The target is an EAL domain-containing protein from Arcobacteraceae, possibly a single domain of it: MNLYNEITKKVIQKSFEFFEDKNVEFSINFSISDILEKDVVDFLIQKIYEFDIGYFLTIEITESEGIDNIEEVISFIKIVKNLGVKIAIDDFGTGYSNFSYLVKLQADFIKLDGSIIQEINKTKTAKAVVEAIVFFAQKIGIKTVAEFVSSKEIFETCKELNIDYFQGYWFDEPKNVKELKLKEKE

The starting design is a minibinder of 68 residues: MPRSRRPQVLIIRDAPDGDFISIIIDDPARGLLFDFDIPVEEFLEILSEAESPESFYESLVRAARRLQ

Predicted structure:
Amino acid sequence: MNLYNEITKKVIQKSFEFFEDKNVEFSINFSISDILEKDVVDFLIQKIYEFDIGYFLTIEITESEGIDNIEEVISFIKIVKNLGVKIAIDDFGTGYSNFSYLVKLQADFIKLDGSIIQEINKTKTAKAVVEAIVFFAQKIGIKTVAEFVSSKEIFETCKELNIDYFQGYWFDEPKNVKELKLKEKE
Amino acid sequence: MPRSRRPQVLIIRDAPDGDFISIIIDDPARGLLFDFDIPVEEFLEILSEAESPESFYESLVRAARRLQ
């Protein structure tokens, strides 16, 4: 058990205590080191039962961490989804995107990293890669989430490309921040 | 890394300020290994015509053979 595994256990405990009985969705990050450590996985399962909180939890796993451990990741995903937990693949599209692994993962969400989202109106290649990501996600039944949507122009482009969910709206004024909501694509 | 332990890989990357998309296809079951650049306009045409991830993949393989 390394230091990061102990940090993950503390995050599980504290977040479950905080979100218990609030009926709001929340997420935690899991590394491949956490997934491969039986003690951490057993702790997570125990706490999901203890707090009856699985249906509100999303576990986020980065794309890059799963490549050499795909079968272990698949097994982990199956276990936690049986407890009502949702799975998000995080940081997708940072540098490059491995589309072949999306078919095997039973993820619920793909989170498009802010680095590619912020380039979507600046380069035709970034826009084209996002189009491909959405194409694959739609065909395999995974929802897309755009992170750090920093302008109205980026938001409109993402909407035109059929991105499903948006996080991290930005405005010029604090008052306008109160008028933005997480928006599901209609 | 041993070839028998590698799953099929399709990697698609943007090229900053470029007119090309970089693509890696590593398909051990079919003996395919391509690392090539495709014009973004051709990439988008292939994507717009694709009916499935599989048909898109096959179109990329055909493009790789032509461009190699």
């Amino acid at each position: 058990m390394n230091l990061y595994n102990e940090i993950t256990k503390k995050v599980i405990q504290k977040s479950f205590e905080f979100f218990e009985d609030k009926n709001v969705e929340f997420s935690i990050n899991f590394s491949i080191s956490d997934i491969l450590e039986k003690d951490v996985v057993d702790f997570l399962i125990q706490k999901i039962y203890e707090f009856d909180i699985g249906y509100f939890l999303t576990i986020e796993i980065t794309e890059s961490e799963g490549i050499d451990n795909i079968e272990e990741v698949i097994s982990f995903i199956k276990i936690v989804k049986n407890l009502g937990v949702k799975i998000a693949i995080d940081d997708f599209g940072t540098g490059y995107s491995n589309f072949s692994y999306l078919v095997k993962l039973q993820a619920d969400f793909i989170k498009l990293d802010g680095s590619i989202i912020q380039e979507i109106n600046k380069t035709k290649t970034a826009k084209a890669v996002v189009e491909a990501i959405v194409f694959f996600a739609q065909k395999i039944g995974i929802k897309t989430v755009a992170e750090f949507v920093s302008s109205k122009e980026i938001f409109e482009t993402c909407k035109e490309l059929n991105i499903d969910y948006f996080q991290g709206y930005w405005f010029d004024e604090p008052k306008n921040v109160k008028e933005l909501k997480l928006k599901e694509k209609e | 890394m041993p070839r028998s332990r590698r799953p099929q890989v399709l990697i698609i990357r943007d090229a900053p300020d470029g007119d090309f998309i970089s693509i890696i296809i590593d398909d051990p079951a079919r003996g395919l290994l391509f690392d090539f650049d495709i014009p973004v306009e051709e990439f988008l045409e292939i994507l717009s015509e694709a009916e499935s991830p599989e048909s898109f993949y096959e179109s990329l393989v055909r493009a790789a053979r032509r461009l190699q």

The site joins a target loop, Gly95 to Asn98, and the adjoining Phe99 and Ser100 to a helical surface running from Lys124 to Ile140. The binder's first strand lies along the loop, while its two helices cover the helical surface. All structures and outcomes here are computed rather than measured, so every effect on binding is a prediction. Each candidate makes one replacement in the template, meaning the best design so far, and is compared with it.

The binder with p.Phe20Thr is predicted to outbind the starting template by a wide margin. Position 20, on the binder's second strand, only grazes target Thr125 with either side chain, and binder Ile11 loses its contact with target Asn98, so the contacts do not explain the gain. Threonine favors strands and may suit this peripheral spot better than a large aromatic ring. This candidate becomes the template.

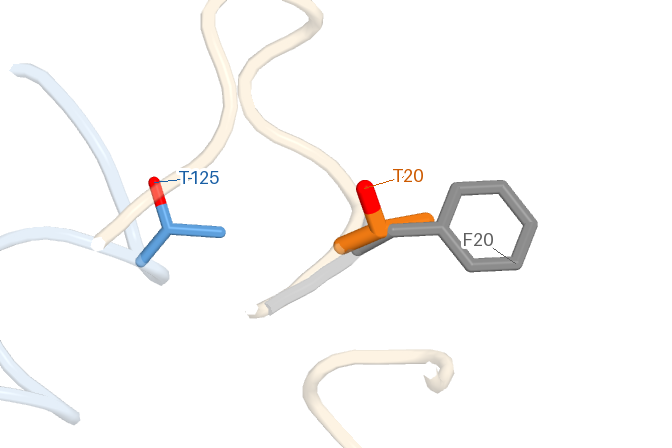
The p.Phe20Thr replacement beside target Thr125, with the old side chain in gray, the new one in orange and the target in blue. Dashes in these pictures mark polar contacts in a single prediction; the text follows the consensus of the predictions, so the two can differ.

The affinity forecast for p.Val40Ala is a steep decline from the template. Val40, in the binder's first helix, rests against target Lys124 and Thr125, whereas alanine reaches only Lys124. Removing two methyl groups probably leaves the start of this target helix poorly covered. Valine stays.

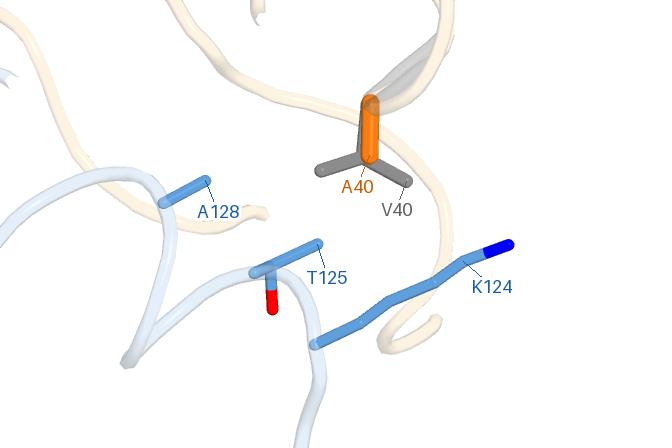
Binder p.Val40Ala with target Lys124, Thr125 and Ala128.

Against the template, the p.Leu10Tyr candidate loses heavily on modeled affinity. Leu10, on the binder's first strand, pairs its backbone with that of target Phe99, leans on the same residue, and makes further backbone hydrogen bonds to target Asn98 and Ser100. The tyrosine variant cannot be placed reliably on the target, so its contacts are unknown. A bulky ring with a polar tip may keep the backbones from meeting. Leucine is retained.

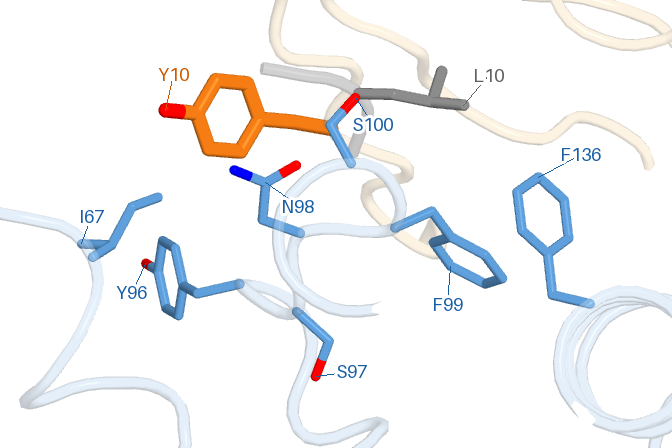
The p.Leu10Tyr variant laid onto the template's pose, among target residues including Asn98, Phe99, Ser100 and Phe136.

Per the model, p.Ala15Tyr probably impairs recognition of the target severely. Both residues merely brush target Thr125 from the binder loop after the first strand, but farther away binder Leu10 loses its backbone hydrogen bond to target Asn98. The ring may disturb the loop and shift the strand, although that is an indirect inference. The template is unchanged.

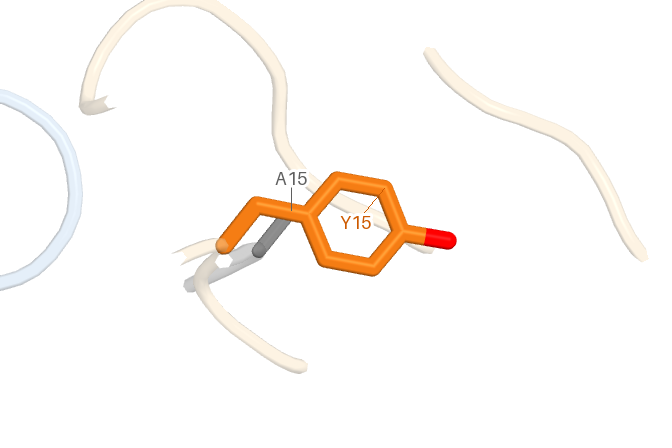
Binder p.Ala15Tyr, with no target residue close enough to be drawn.

For p.Leu33Lys, the model expects binding to rise. Position 33 is on the binder's third strand, and neither residue makes lasting contact with the target, so the interface offers no explanation. Trading a hydrophobic side chain for a charged one might benefit the binder's own surface or its overall charge. Lys33 joins Thr20 in the template.

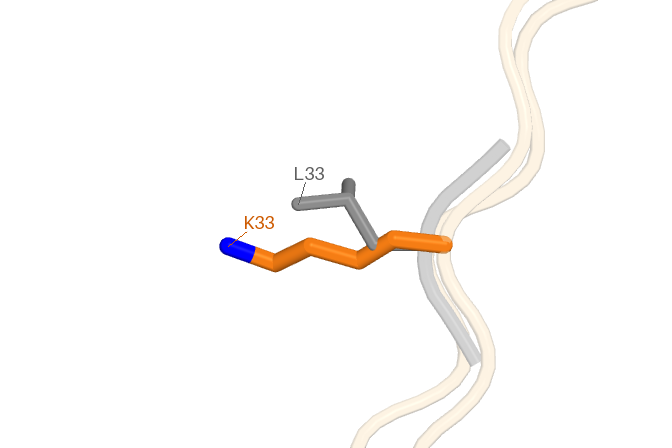
Binder p.Leu33Lys, too far from the target for any of its residues to appear.

The p.Ala15Lys candidate is expected to keep roughly the affinity of the template. Lysine, like alanine, makes only glancing contact with target Thr125. Since this binder loop accepts a long, flexible side chain, the trouble with tyrosine probably lies in its shape or chemistry more than its length. The replacement is not carried forward.

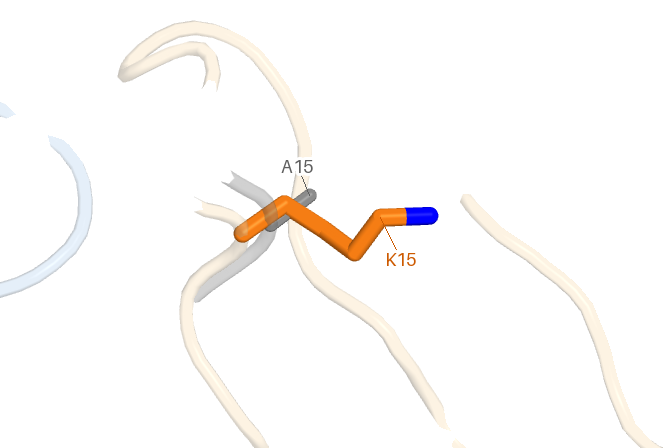
Binder p.Ala15Lys, with no target residue within drawing range.

The binder with p.Asp14His about matches the template in predicted affinity. Asp14, on the binder's first strand, sits against target Thr125 and Ala126. Histidine keeps both contacts, reaches target Glu119 and forms a hydrogen bond with Thr125. These additions bring no evident benefit, perhaps because the new polar interactions only repay the cost of displacing water. The template stays as it is.

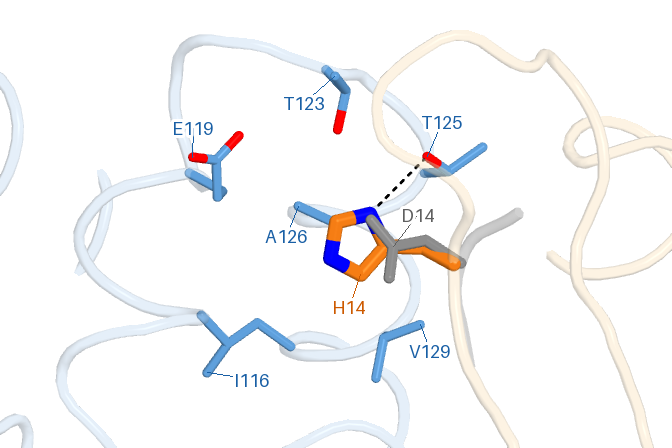
Binder p.Asp14His among target residues including Glu119, Thr125, Ala126 and Val129.

The affinity forecast for p.Gln8Val is a sharp drop from the template. Gln8, in the loop leading into the binder's first strand, touches target Ser100 and hydrogen bonds through its backbone to target Asn98. With valine, that bond moves to Ser100. Binder Ile11 also gains contact with Asn98, and binder Ile12 pairs its backbone with target Ser97. The branched residue may seat the strand less favorably despite these gains. Glutamine stays.

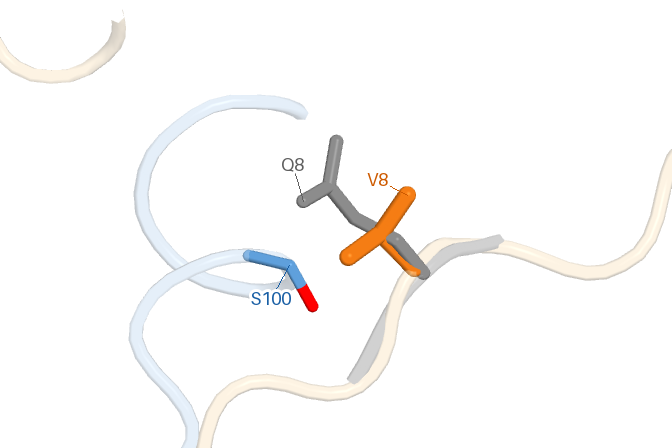
Binder p.Gln8Val next to target Ser100.

Against the template, the p.Ser4Asn candidate roughly ties on computed affinity. Position 4 lies in the loop near the binder's amino terminus, where neither residue engages the target consistently. An exchange of small polar side chains there plausibly changes little, and serine is kept.

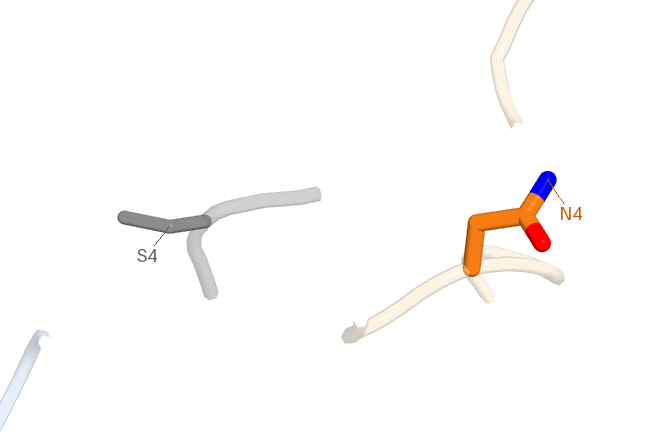
Binder p.Ser4Asn, with the template laid onto the new pose and no target residue near enough to show.

Per the model, p.Asp14Pro probably enhances recognition of the target. Proline preserves the contacts with target Thr125 and Ala126 and adds one with Val129. Its compact, nonpolar ring seems a better partner for alanine and valine than a carboxylate, and it also restricts the binder's backbone at the end of the first strand. Either effect could contribute. Pro14 enters the template alongside Thr20 and Lys33.

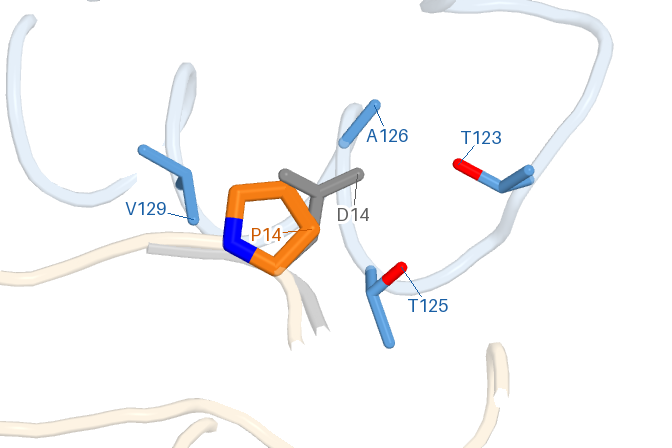
Binder p.Asp14Pro with target Thr123, Thr125, Ala126 and Val129.

For p.Arg13Thr, the model expects binding to hold. Arg13, on the binder's first strand, lies against target Gly95 and hydrogen bonds to its backbone. Threonine keeps the contact without the bond, which suggests that the bond is worth little or that threonine's preference for strands compensates. Arginine remains in the template.

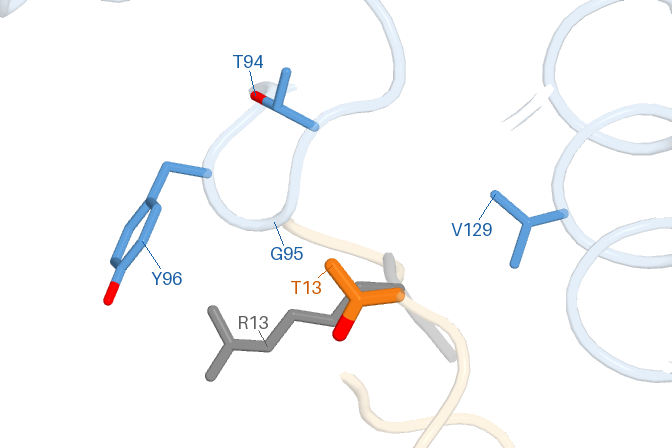
Binder p.Arg13Thr near target Thr94, Gly95, Tyr96 and Val129.

The p.Leu10Ile candidate is predicted to lose affinity relative to the template. Isoleucine preserves the backbone hydrogen bonds to target Asn98 and Phe99 and still leans on Phe99, but it touches Ser100 in place of Phe136. The backbone bond from binder Gln8 also moves from target Asn98 to Ser100, as it does with p.Gln8Val. Branching closer to the backbone probably stops the side chain from bridging the two phenylalanines. Leucine stays.

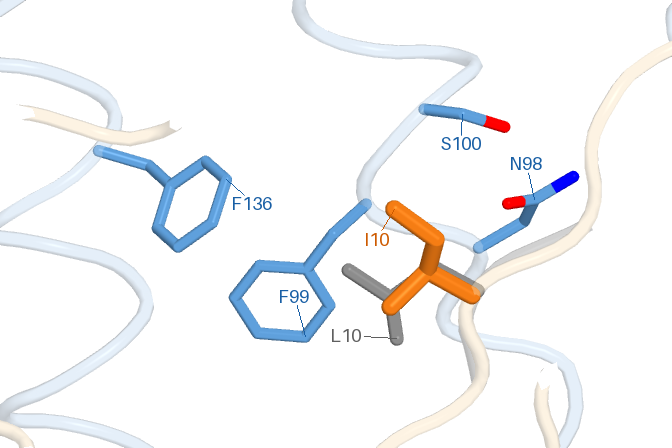
Binder p.Leu10Ile with target Asn98, Phe99, Ser100 and Phe136.

The binder with p.Leu47Ile is modeled as about equal to the template. From the binder's first helix, either isomer covers target Glu131, Ala132 and Phe135. Elsewhere, binder Phe56 gains contact with Phe135, and binder Gln8 loses a hydrogen bond to target Ser100. This patch appears less particular about branching than the one facing position 10. The replacement is not adopted.

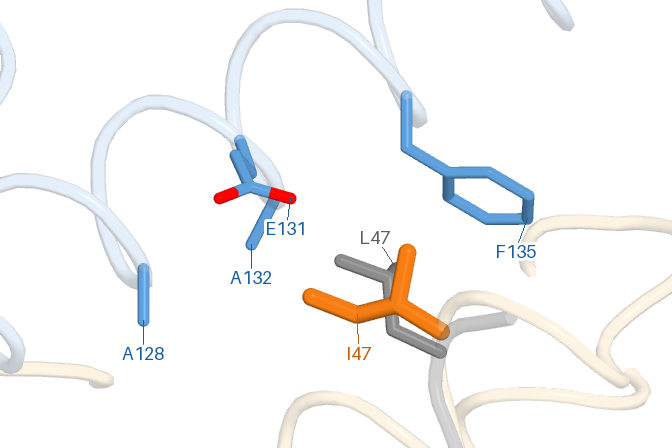
Binder p.Leu47Ile facing target Ala128, Glu131, Ala132 and Phe135.

The affinity forecast for p.Pro14Leu is a large decline from the template. Leucine meets target Thr125, Ala126 and Val129, just as proline does, but other contacts change. Binder Arg13 loses its hydrogen bond to target Gly95, and binder Asp19 its salt bridge to target Lys124. Meanwhile, binder Pro7 reaches target Ile70, and the backbone of binder Glu51 bonds to target Lys139. Such scattered changes suggest that the larger, more flexible residue shifts the binder, and that nonpolar contact alone is insufficient here. Proline is retained.

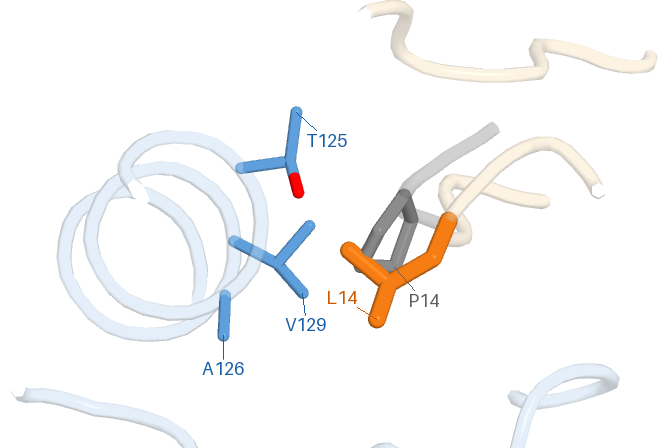
Binder p.Pro14Leu against target Thr125, Ala126 and Val129.

Against the template, the p.Gln8Arg candidate comes out about even on predicted affinity. Arginine keeps the backbone hydrogen bond to target Asn98 and the hydrogen bond to target Ser100, while trading close packing against Ser100 for a backbone bond. Unlike valine, both glutamine and arginine are unbranched near the backbone, which may be what preserves the link to Asn98. The template keeps glutamine.

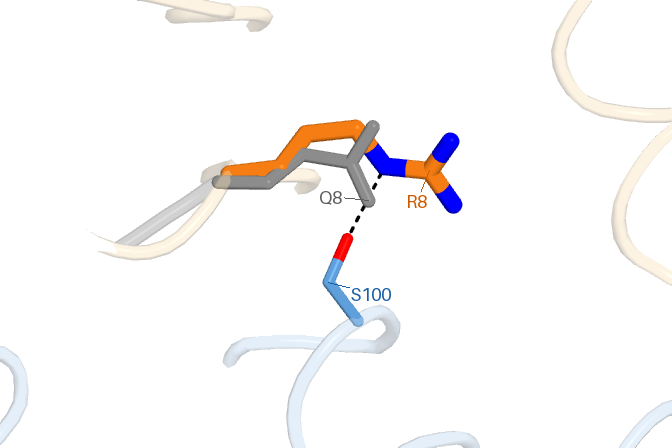
Binder p.Gln8Arg beside target Ser100.

Per the model, p.Glu41Asp probably leaves recognition of the target intact. Either acid forms a salt bridge from the binder's first helix to target Lys124. Binder Asp19 loses its own bridge to that lysine at no apparent cost, so the same loss is unlikely to explain p.Pro14Leu by itself. Glutamate stays.

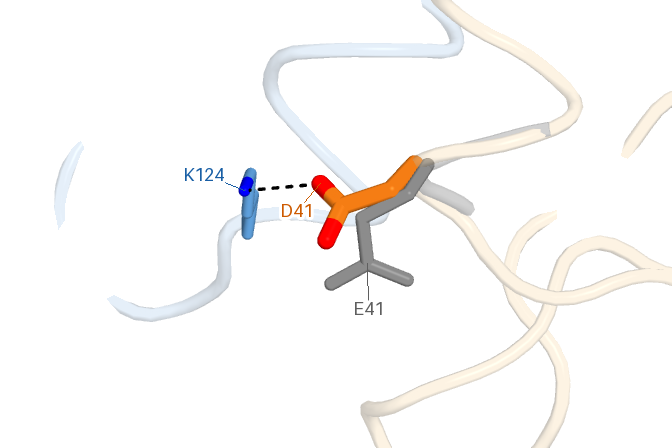
Binder p.Glu41Asp with target Lys124.

For p.Pro14Val, the model expects binding to fall. Valine touches target Thr125 and Ala126 but misses Val129. The backbone of binder Gly18 gains a hydrogen bond to Thr125, while binder Asp19 gives up its salt bridge with target Lys124. Taken with the other residues tried here, this suggests that proline's advantage comes from reaching Val129 with a compact, constrained shape. Proline remains.

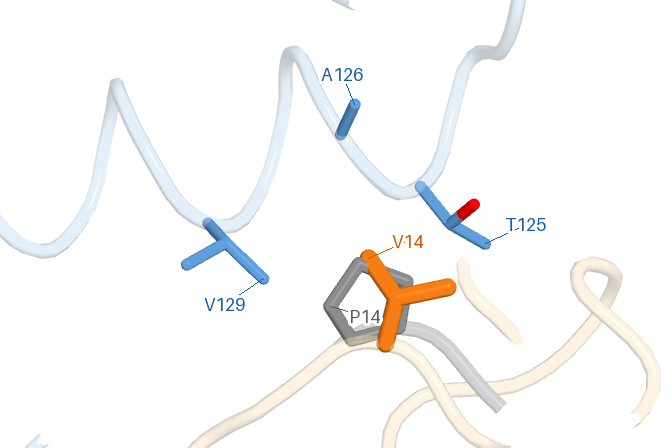
Binder p.Pro14Val near target Thr125, Ala126 and Val129.

The best design overall carries p.Asp14Pro/p.Phe20Thr/p.Leu33Lys. It ranks far above the start in predicted binding, and its interface is modeled with confidence.

Its sequence is: MPRSRRPQVLIIRPAPDGDTISIIIDDPARGLKFDFDIPVEEFLEILSEAESPESFYESLVRAARRLQ

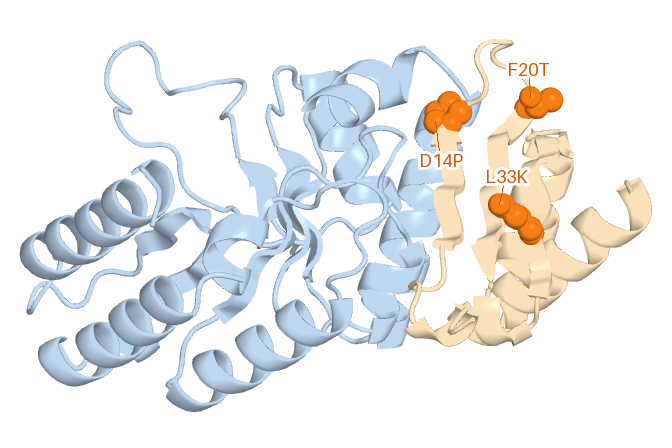
The whole final complex, with the target in pale blue, the binder in pale orange and the side chains of p.Asp14Pro/p.Phe20Thr/p.Leu33Lys as orange spheres.

For this target, the predictions favor a binder whose first strand hydrogen bonds through its backbone to target Asn98 and Phe99. Binder position 10 does best with leucine, which spans target Phe99 and Phe136, and position 8 with a long polar side chain such as glutamine or arginine. At position 14, proline is preferred against target Thr125, Ala126 and Val129.

Along the target helix, the favored binder has valine at 40 to cover target Lys124 and Thr125, either acid at 41 to pair with Lys124, and leucine or isoleucine at 47. Binder Phe43, Leu44, Ala50, Pro53 and Phe56 extend the nonpolar cover over target Ala128, Ala132, Phe135 and Phe136, although no candidate tests them. Outside the main interface, threonine at binder position 20 and lysine at 33 are favored for reasons the contacts do not reveal.

The predictions argue against tyrosine or isoleucine at binder position 10, valine at 8, leucine or valine at 14, tyrosine at 15 and alanine at 40. They appear to reward side chains that fit closely and leave the first strand undisturbed more than they reward additional polar contacts.